# Designing a minibinder for an Actinomycetes phosphopantetheine attachment site

The binder covers a largely helical surface on its target, a phosphopantetheine attachment site from Actinomycetes. Leucines and phenylalanines make much of this surface hydrophobic, with serine and acidic side chains alongside them.

Target sequence: MGCEISVSDASNEVVEVVAREMGKILTAPPLGSSDDFFLCGGDSLRAVELISRITSRYQPVTSEGESALGSELLLAIFDEATPRGIAAIVERHIEARNH

Starting 78-residue binder: SNPIIELLLALLIIELAEINAVYNPYEKEQVKKARKEPSASPESILALKIEIAKPQLKAYRPVVSEYKKMIAEVKANN

This is the structural model for those sequences.
């Protein structure tokens, strides 16, 4: 089983950002793309902090302070709290806004 | 900008924090106790935290599911 499977293209950028943010909150290295935030030591308070950081990076400003991304992430994170799952939501939200 | 949805999200966060208030002190006590054991290791402490996290996640999920239903109902009535 080799560790030469690393992929260095830009398609994984959001996954890598989420993984690093999860690690920072947990005082750990970046999580693997399928590692569950709660099963790696997270809780709901740290999940809210994570969502705040992700929202600030990908939806930093609204005129009213509302964050549709943040609300969507809050409701979804308890079903699948992995970097891959969170990144999929972020990417869909960014694409919907840009069209 | 729907004030009812904003209220529901704030209430969700409060209810999740109440669950944390039960589990966080319990985890701290269990970890403190486990660190006093001669067999304690970084691996055994991590395993303990993971085992405590599992029921905590199970406690979150029905709360979140209920709030998802309420928010969906508000959206359907708009």
């Amino acid at each position: 089983m080799g560790c030469e499977i690393s992929v260095s293209d830009a398609s994984n950028e959001v996954v890598e950002v989420v993984a690093r943010e999860m690690g920072k909150i947990l005082t750990a290295p970046p999580l693997g793309s399928s590692d569950d935030f709660f099963l790696c030591g997270g809780d709901s308070l740290r999940a809210v902090e994570l969502i705040s950081r992700i929202t600030s990076r990908y939806q930093p400003v609204t005129s009213e302070g509302e964050s549709a991304l943040g609300s969507e992430l809050l409701l979804a994170i308890f079903d699948e709290a992995t970097p891959r799952g969170i990144a999929a939501i972020v990417e869909r939200h960014i694409e919907a806004r840009n069209h | 900008s729907n004030p009812i949805i904003e209220l529901l999200l704030a209430l969700l966060i409060i209810e999740l924090a109440e669950i944390n208030a039960v589990y966080n002190p319990y985890e701290k006590e269990q970890v403190k106790k486990a660190r006093k054991e001669p067999s304690a290791s970084p691996e055994s402490i991590l395993a303990l935290k993971i085992e405590i996290a599992k029921p905590q996640l199970k406690a979150y999920r029905p709360v979140v599911s209920e709030y998802k239903k309420m928010i969906a109902e508000v959206k359907a009535n708009n």

Every structure and outcome here is computed, and none is measured.

The binder's helix 1 lies against target D43, S44, L74, L75 and F78. Helix 2 shares much of that patch and also reaches target F38 and D79. Each trial makes replacements in the current lead, the best design so far, and is judged against it.

## Trial 1: L9A

Does the L9A variant bind the target more tightly than the starting design does?

Result: No, it is predicted to bind far less tightly. Binder L9, in helix 1, rests against target L75. With alanine there, no reliable binding arrangement emerges, which suggests that a methyl group is too short to cover this hydrophobic spot. L9 stays.

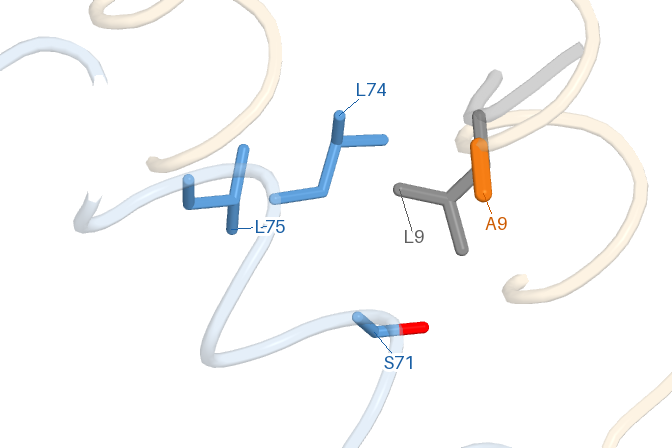
L9A beside target S71, L74 and L75, with the old side chain in gray, the new one in orange and target residues in blue. Throughout, dashed lines are the polar contacts of just the one model drawn; some don't hold up in repeat predictions, and the text doesn't count them.

## Trial 2: A53Y

Does A53Y improve binding to the target?

Result: No, it makes predicted binding much worse. Binder A53, in helix 2, only grazes target F38, and the tyrosine variant cannot be placed on the target with confidence. There is probably too little room for a large ring, and A53 is retained.

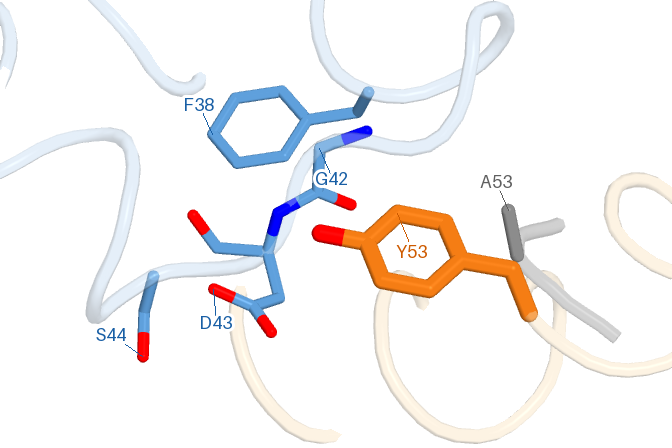
A53Y, overlaid on the earlier design's pose, with target F38, G42, D43 and S44.

## Trial 3: Y60D

Which direction does affinity for the target move with Y60D?

Result: Sharply downward, in the prediction. Binder Y60, in helix 2, nestles among target F38, D43, S44 and F78 and hydrogen-bonds to the S44 backbone. The aspartate variant finds no convincing fit. Losing the ring while bringing negative charge near target D43 is a likely cause. Y60 stays.

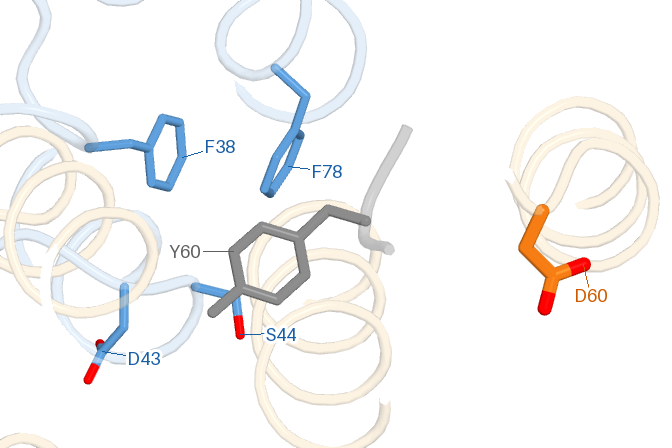
Y60D, overlaid on the earlier design's pose, with target F38, D43, S44 and F78.

## Trial 4: E27I and L46Q

Does the variant with E27I and L46Q bind more tightly than the current lead does?

Result: Yes, it is predicted to bind far more tightly. Binder position 27, in helix 1, makes no lasting target contact before or after. In helix 2, L46 makes none either, but Q46 hydrogen-bonds to the backbone of target L39. Binder I13 also gains contact with target V48, and binder A53 with target L39.

The broader interface may explain the gain, although neither replacement can be credited alone. Both are carried forward.

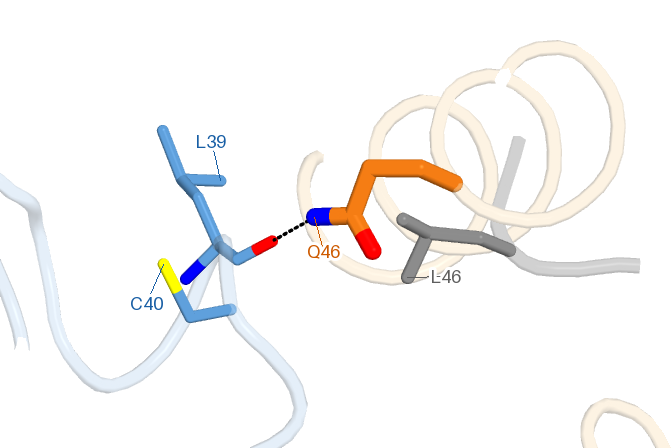
L46Q with target L39 and C40.

## Trial 5: N20D

Does N20D improve binding to the target?

Result: Yes, predicted binding improves. Binder N20, in helix 1, touches target D43 and hydrogen-bonds to target S44. Aspartate keeps these contacts, settles against S44 and adds hydrogen bonds to the backbone of target S44 and L45.

Backbone NH groups at the start of a helix are good partners for a carboxylate, which plausibly outweighs repulsion from nearby target D43. N20D joins the current lead.

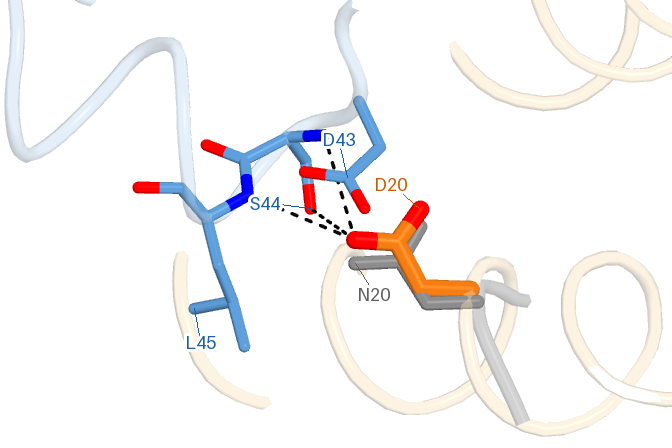
N20D with target D43, S44 and L45.

## Trial 6: L12Y and Y60Q

Which way does affinity move with L12Y and Y60Q?

Result: Computed affinity moves downward. In binder helix 1, Y12 keeps the leucine's contact with target L74, adds a hydrogen bond to that residue's backbone and reaches target L75. Binder Q60 hydrogen-bonds to target S44 but gives up the tyrosine's packing against F38, S44 and F78. Binder I13 also loses target L74, and binder L16 loses target S44.

The missing ring at position 60 may be the main cost, but the two effects cannot be separated. Neither replacement is kept.

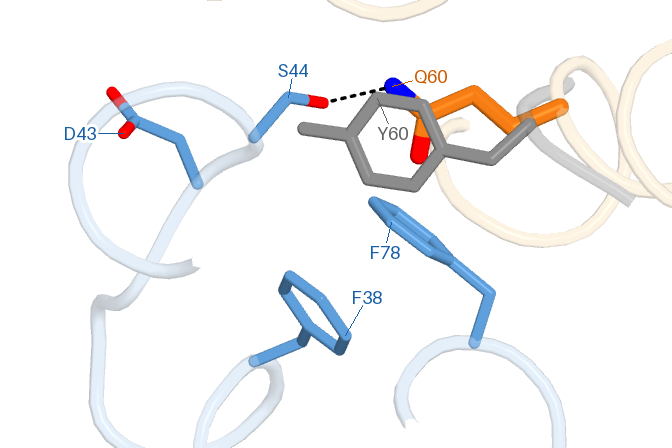
Y60Q with target F38, D43, S44 and F78.

## Trial 7: K68L

Does the K68L variant hold the target more tightly than the current lead does?

Result: No, its modelled hold is far weaker. Binder K68, in helix 2, lies against target L75, hydrogen-bonds to its backbone and forms a salt bridge with target D79. Leucine preserves only the packing, and binder L12 loses touch with target L74. The charged tip appears to matter greatly, and K68 stays.

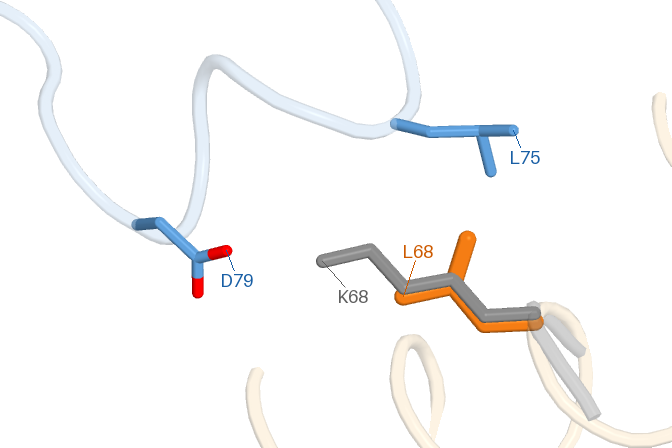
K68L with target L75 and D79.

## Trial 8: E6N

Does E6N improve binding?

Result: No, it is predicted to be roughly neutral. Binder E6, in helix 1, has no consistent target partner, and asparagine merely brushes target E66. So light a contact probably adds little. The current lead is unchanged.

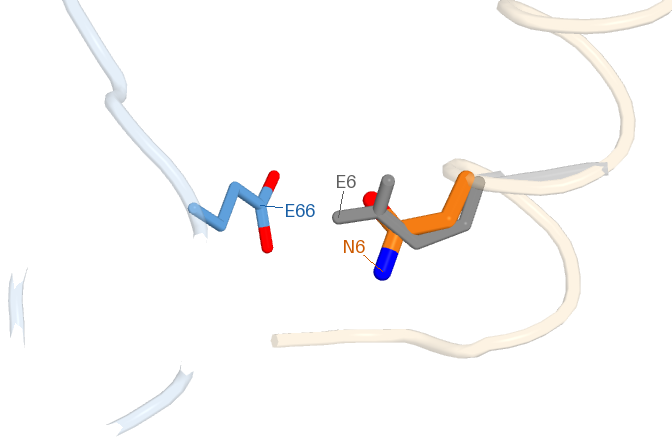
E6N with target E66.

## Trial 9: D20M and R61Y

Where does affinity go with D20M and R61Y?

Result: Predicted affinity falls steeply. In the current lead, D20 hydrogen-bonds to target S44 and L45, while R61, in helix 2, hydrogen-bonds to the backbone of target F78. The variant has no dependable bound structure. Methionine cannot reproduce the carboxylate's bonds and tyrosine may fit poorly, so either or both could be responsible. Both are dropped.

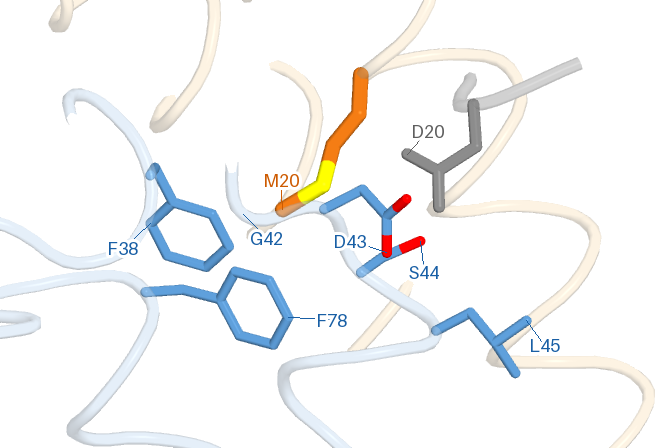
D20M with target F38, G42, D43, S44, L45 and F78.

## Trial 10: N2D

Does the N2D variant bind more tightly than the current lead does?

Result: No, it is expected to bind about as tightly. Binder position 2 sits in the opening loop, where neither side chain keeps contact with the target, so the added charge presumably goes unfelt. N2 stays.

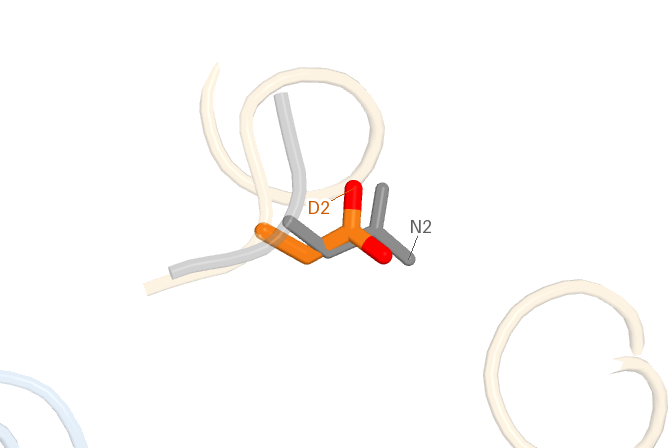
N2D, with no target residue near enough to be drawn.

## Trial 11: P62K

Does P62K improve binding to the target?

Result: Yes, modelled binding improves. Neither proline nor lysine at this helix 2 position engages the target steadily. Nearby, however, binder L57 and R61 gain packing against target F78, and R61 adds a hydrogen bond to the backbone of target D79. Binder I13 loses its contact with target V48.

Proline interrupts a helix's backbone hydrogen bonds, so removing it may let helix 2 sit better on the target. P62K is carried forward.

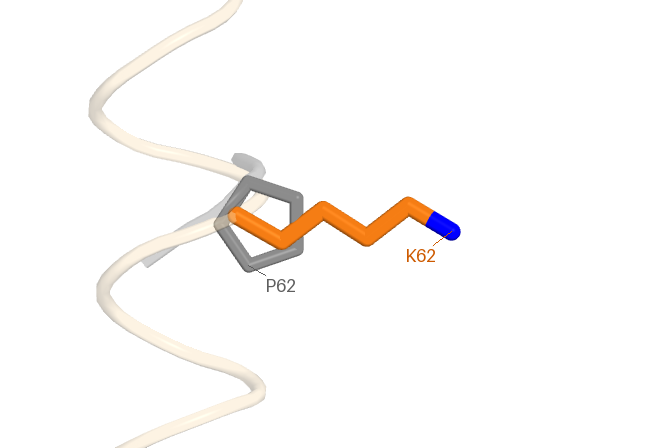
P62K, with no target residue near enough to be drawn.

## Trial 12: Q46K

Which direction does affinity move with Q46K?

Result: Nowhere much; the predicted affinity stays about level. In the current lead, Q46 only skims target L39, and lysine makes no persistent contact. The glutamine's earlier hydrogen bond therefore seems dispensable by this stage. Q46 remains.

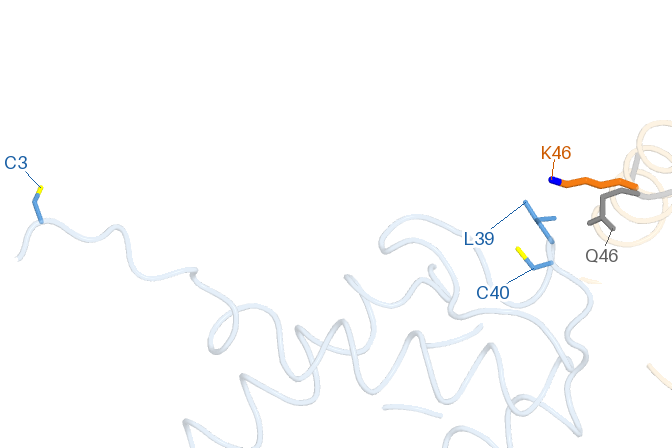
Q46K with target C3, L39 and C40.

## Trial 13: K54A and Y60R

Does the variant with K54A and Y60R bind more tightly than the current lead does?

Result: No, far less tightly, according to the prediction. In binder helix 2, K54A removes a faint contact with target L39. Binder R60 still meets target F38 and F78 but loses the tyrosine's contacts with D43 and S44, including the backbone hydrogen bond.

Helix 1 contacts shift too. Binder L9 trades target L75 for L74, and binder I13 and A17 pick up target V48 and L45, respectively. Binder L16 loses its backbone hydrogen bond to target S44, and binder D20 its packing against target D43. Disruption around target S44 is a plausible cause, though neither replacement is tested alone. Neither is kept.

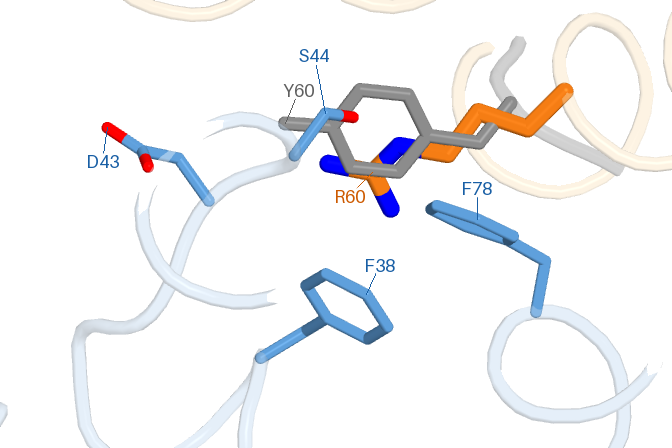
Y60R with target F38, D43, S44 and F78.

## Trial 14: R61K

Does R61K improve binding?

Result: No, its computed effect is roughly neutral. Lysine keeps the binder's contact with target F78 but lacks the arginine's hydrogen bonds to the backbone of target F78 and D79. A long, positive side chain appears sufficient here. The current lead keeps R61.

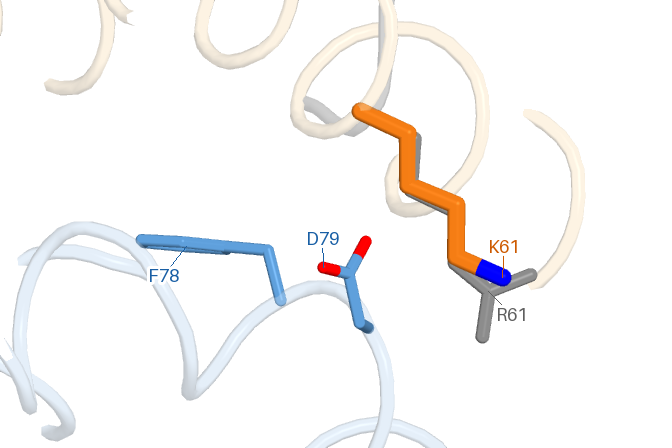
R61K with target F78 and D79.

## Trial 15: E6S

Which way does affinity move with E6S?

Result: It essentially stays put in the prediction. Binder E6 now lies near the similarly charged target E66, whereas serine has no regular target contact. Any repulsion relieved is probably weak, consistent with E6N. E6 stays.

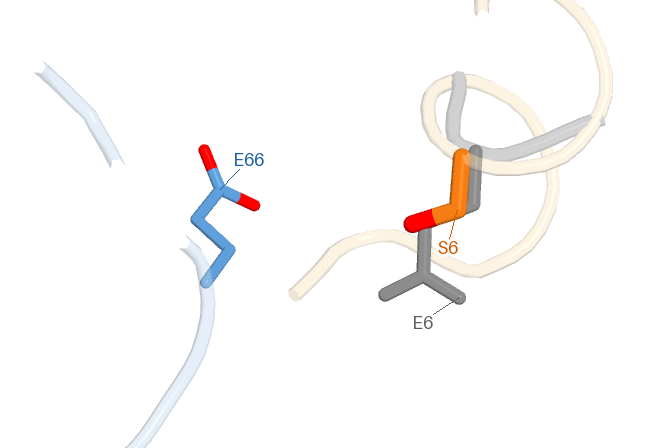
E6S with target E66.

## Trial 16: L57E

Does the L57E variant bind more tightly than the current lead does?

Result: No, it is predicted to bind much more weakly. Binder L57, in helix 2, presses against target F38 and F78, while glutamate hardly reaches target F38 and L39. Binder R61 also loses its packing against target F78 and its bond to the D79 backbone, although binder I50 gains contact with target L39. A charged group probably suits this aromatic patch poorly. L57 stays.

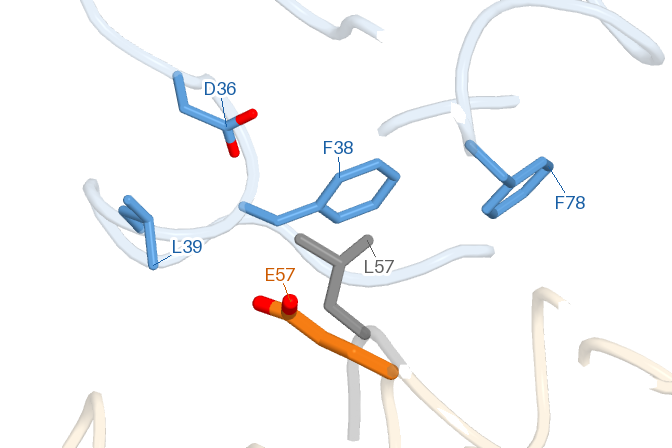
L57E with target D36, F38, L39 and F78.

## Trial 17: L57I

Does L57I improve binding to the target?

Result: No, predicted binding is about the same. Binder I57 keeps contact with target F38 and exchanges F78 for L39, while binder R61 shifts its packing from target F78 to D79. Alongside L57E, this suggests that hydrophobic character matters more here than exact shape. The replacement is not adopted.

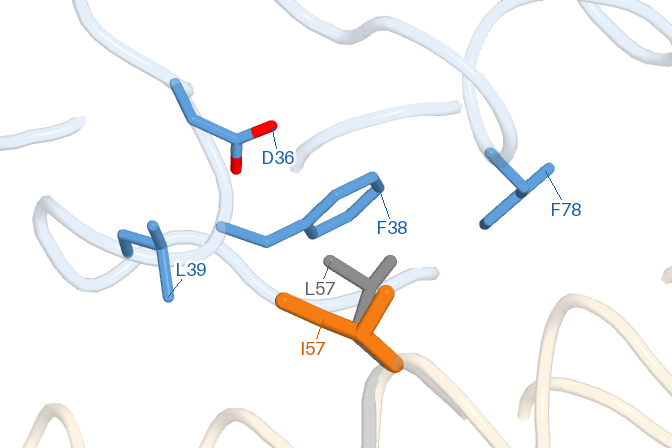
L57I with target D36, F38, L39 and F78.

## The final design

The best design carries N20D, E27I, L46Q and P62K. It is predicted to bind far better than the starting design, and its interface is modelled with confidence.

Final sequence: SNPIIELLLALLIIELAEIDAVYNPYIKEQVKKARKEPSASPESIQALKIEIAKPQLKAYRKVVSEYKKMIAEVKANN

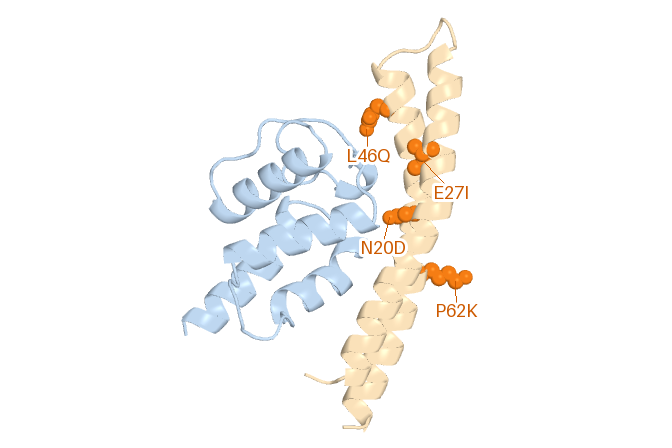
The whole final complex, with the target in pale blue, the binder in pale orange and the side chains that differ from the start as orange spheres.

## What this target wants from a binder

The predictions favor hydrophobic cover over target F38, L74, L75 and F78. Binder L9 and L57 stand out, with isoleucine also accepted at 57, while binder L12, I13, L16, V64 and I71 supply further packing. Tyrosine is preferred at binder position 60, where it combines aromatic contact with a hydrogen bond to target S44.

Among polar contacts, the predictions favor aspartate at binder position 20, facing the backbone of target S44 and L45, and lysine at 68, paired with target D79. Arginine or lysine serves at binder position 61. Lysine in place of proline at 62 is also favored, as is the pair I27 and Q46, even though these residues make little direct contact in the final complex. The replacements tried at binder positions 2 and 6 make little difference.

The changes to avoid in the binder, as far as the predictions show, are shrinking L9, adding a bulky ring at 53, placing an acid at 57 or 60, and removing the charged tip at 68. The paired replacements that remove Y60, or D20 together with R61, are disfavored as well.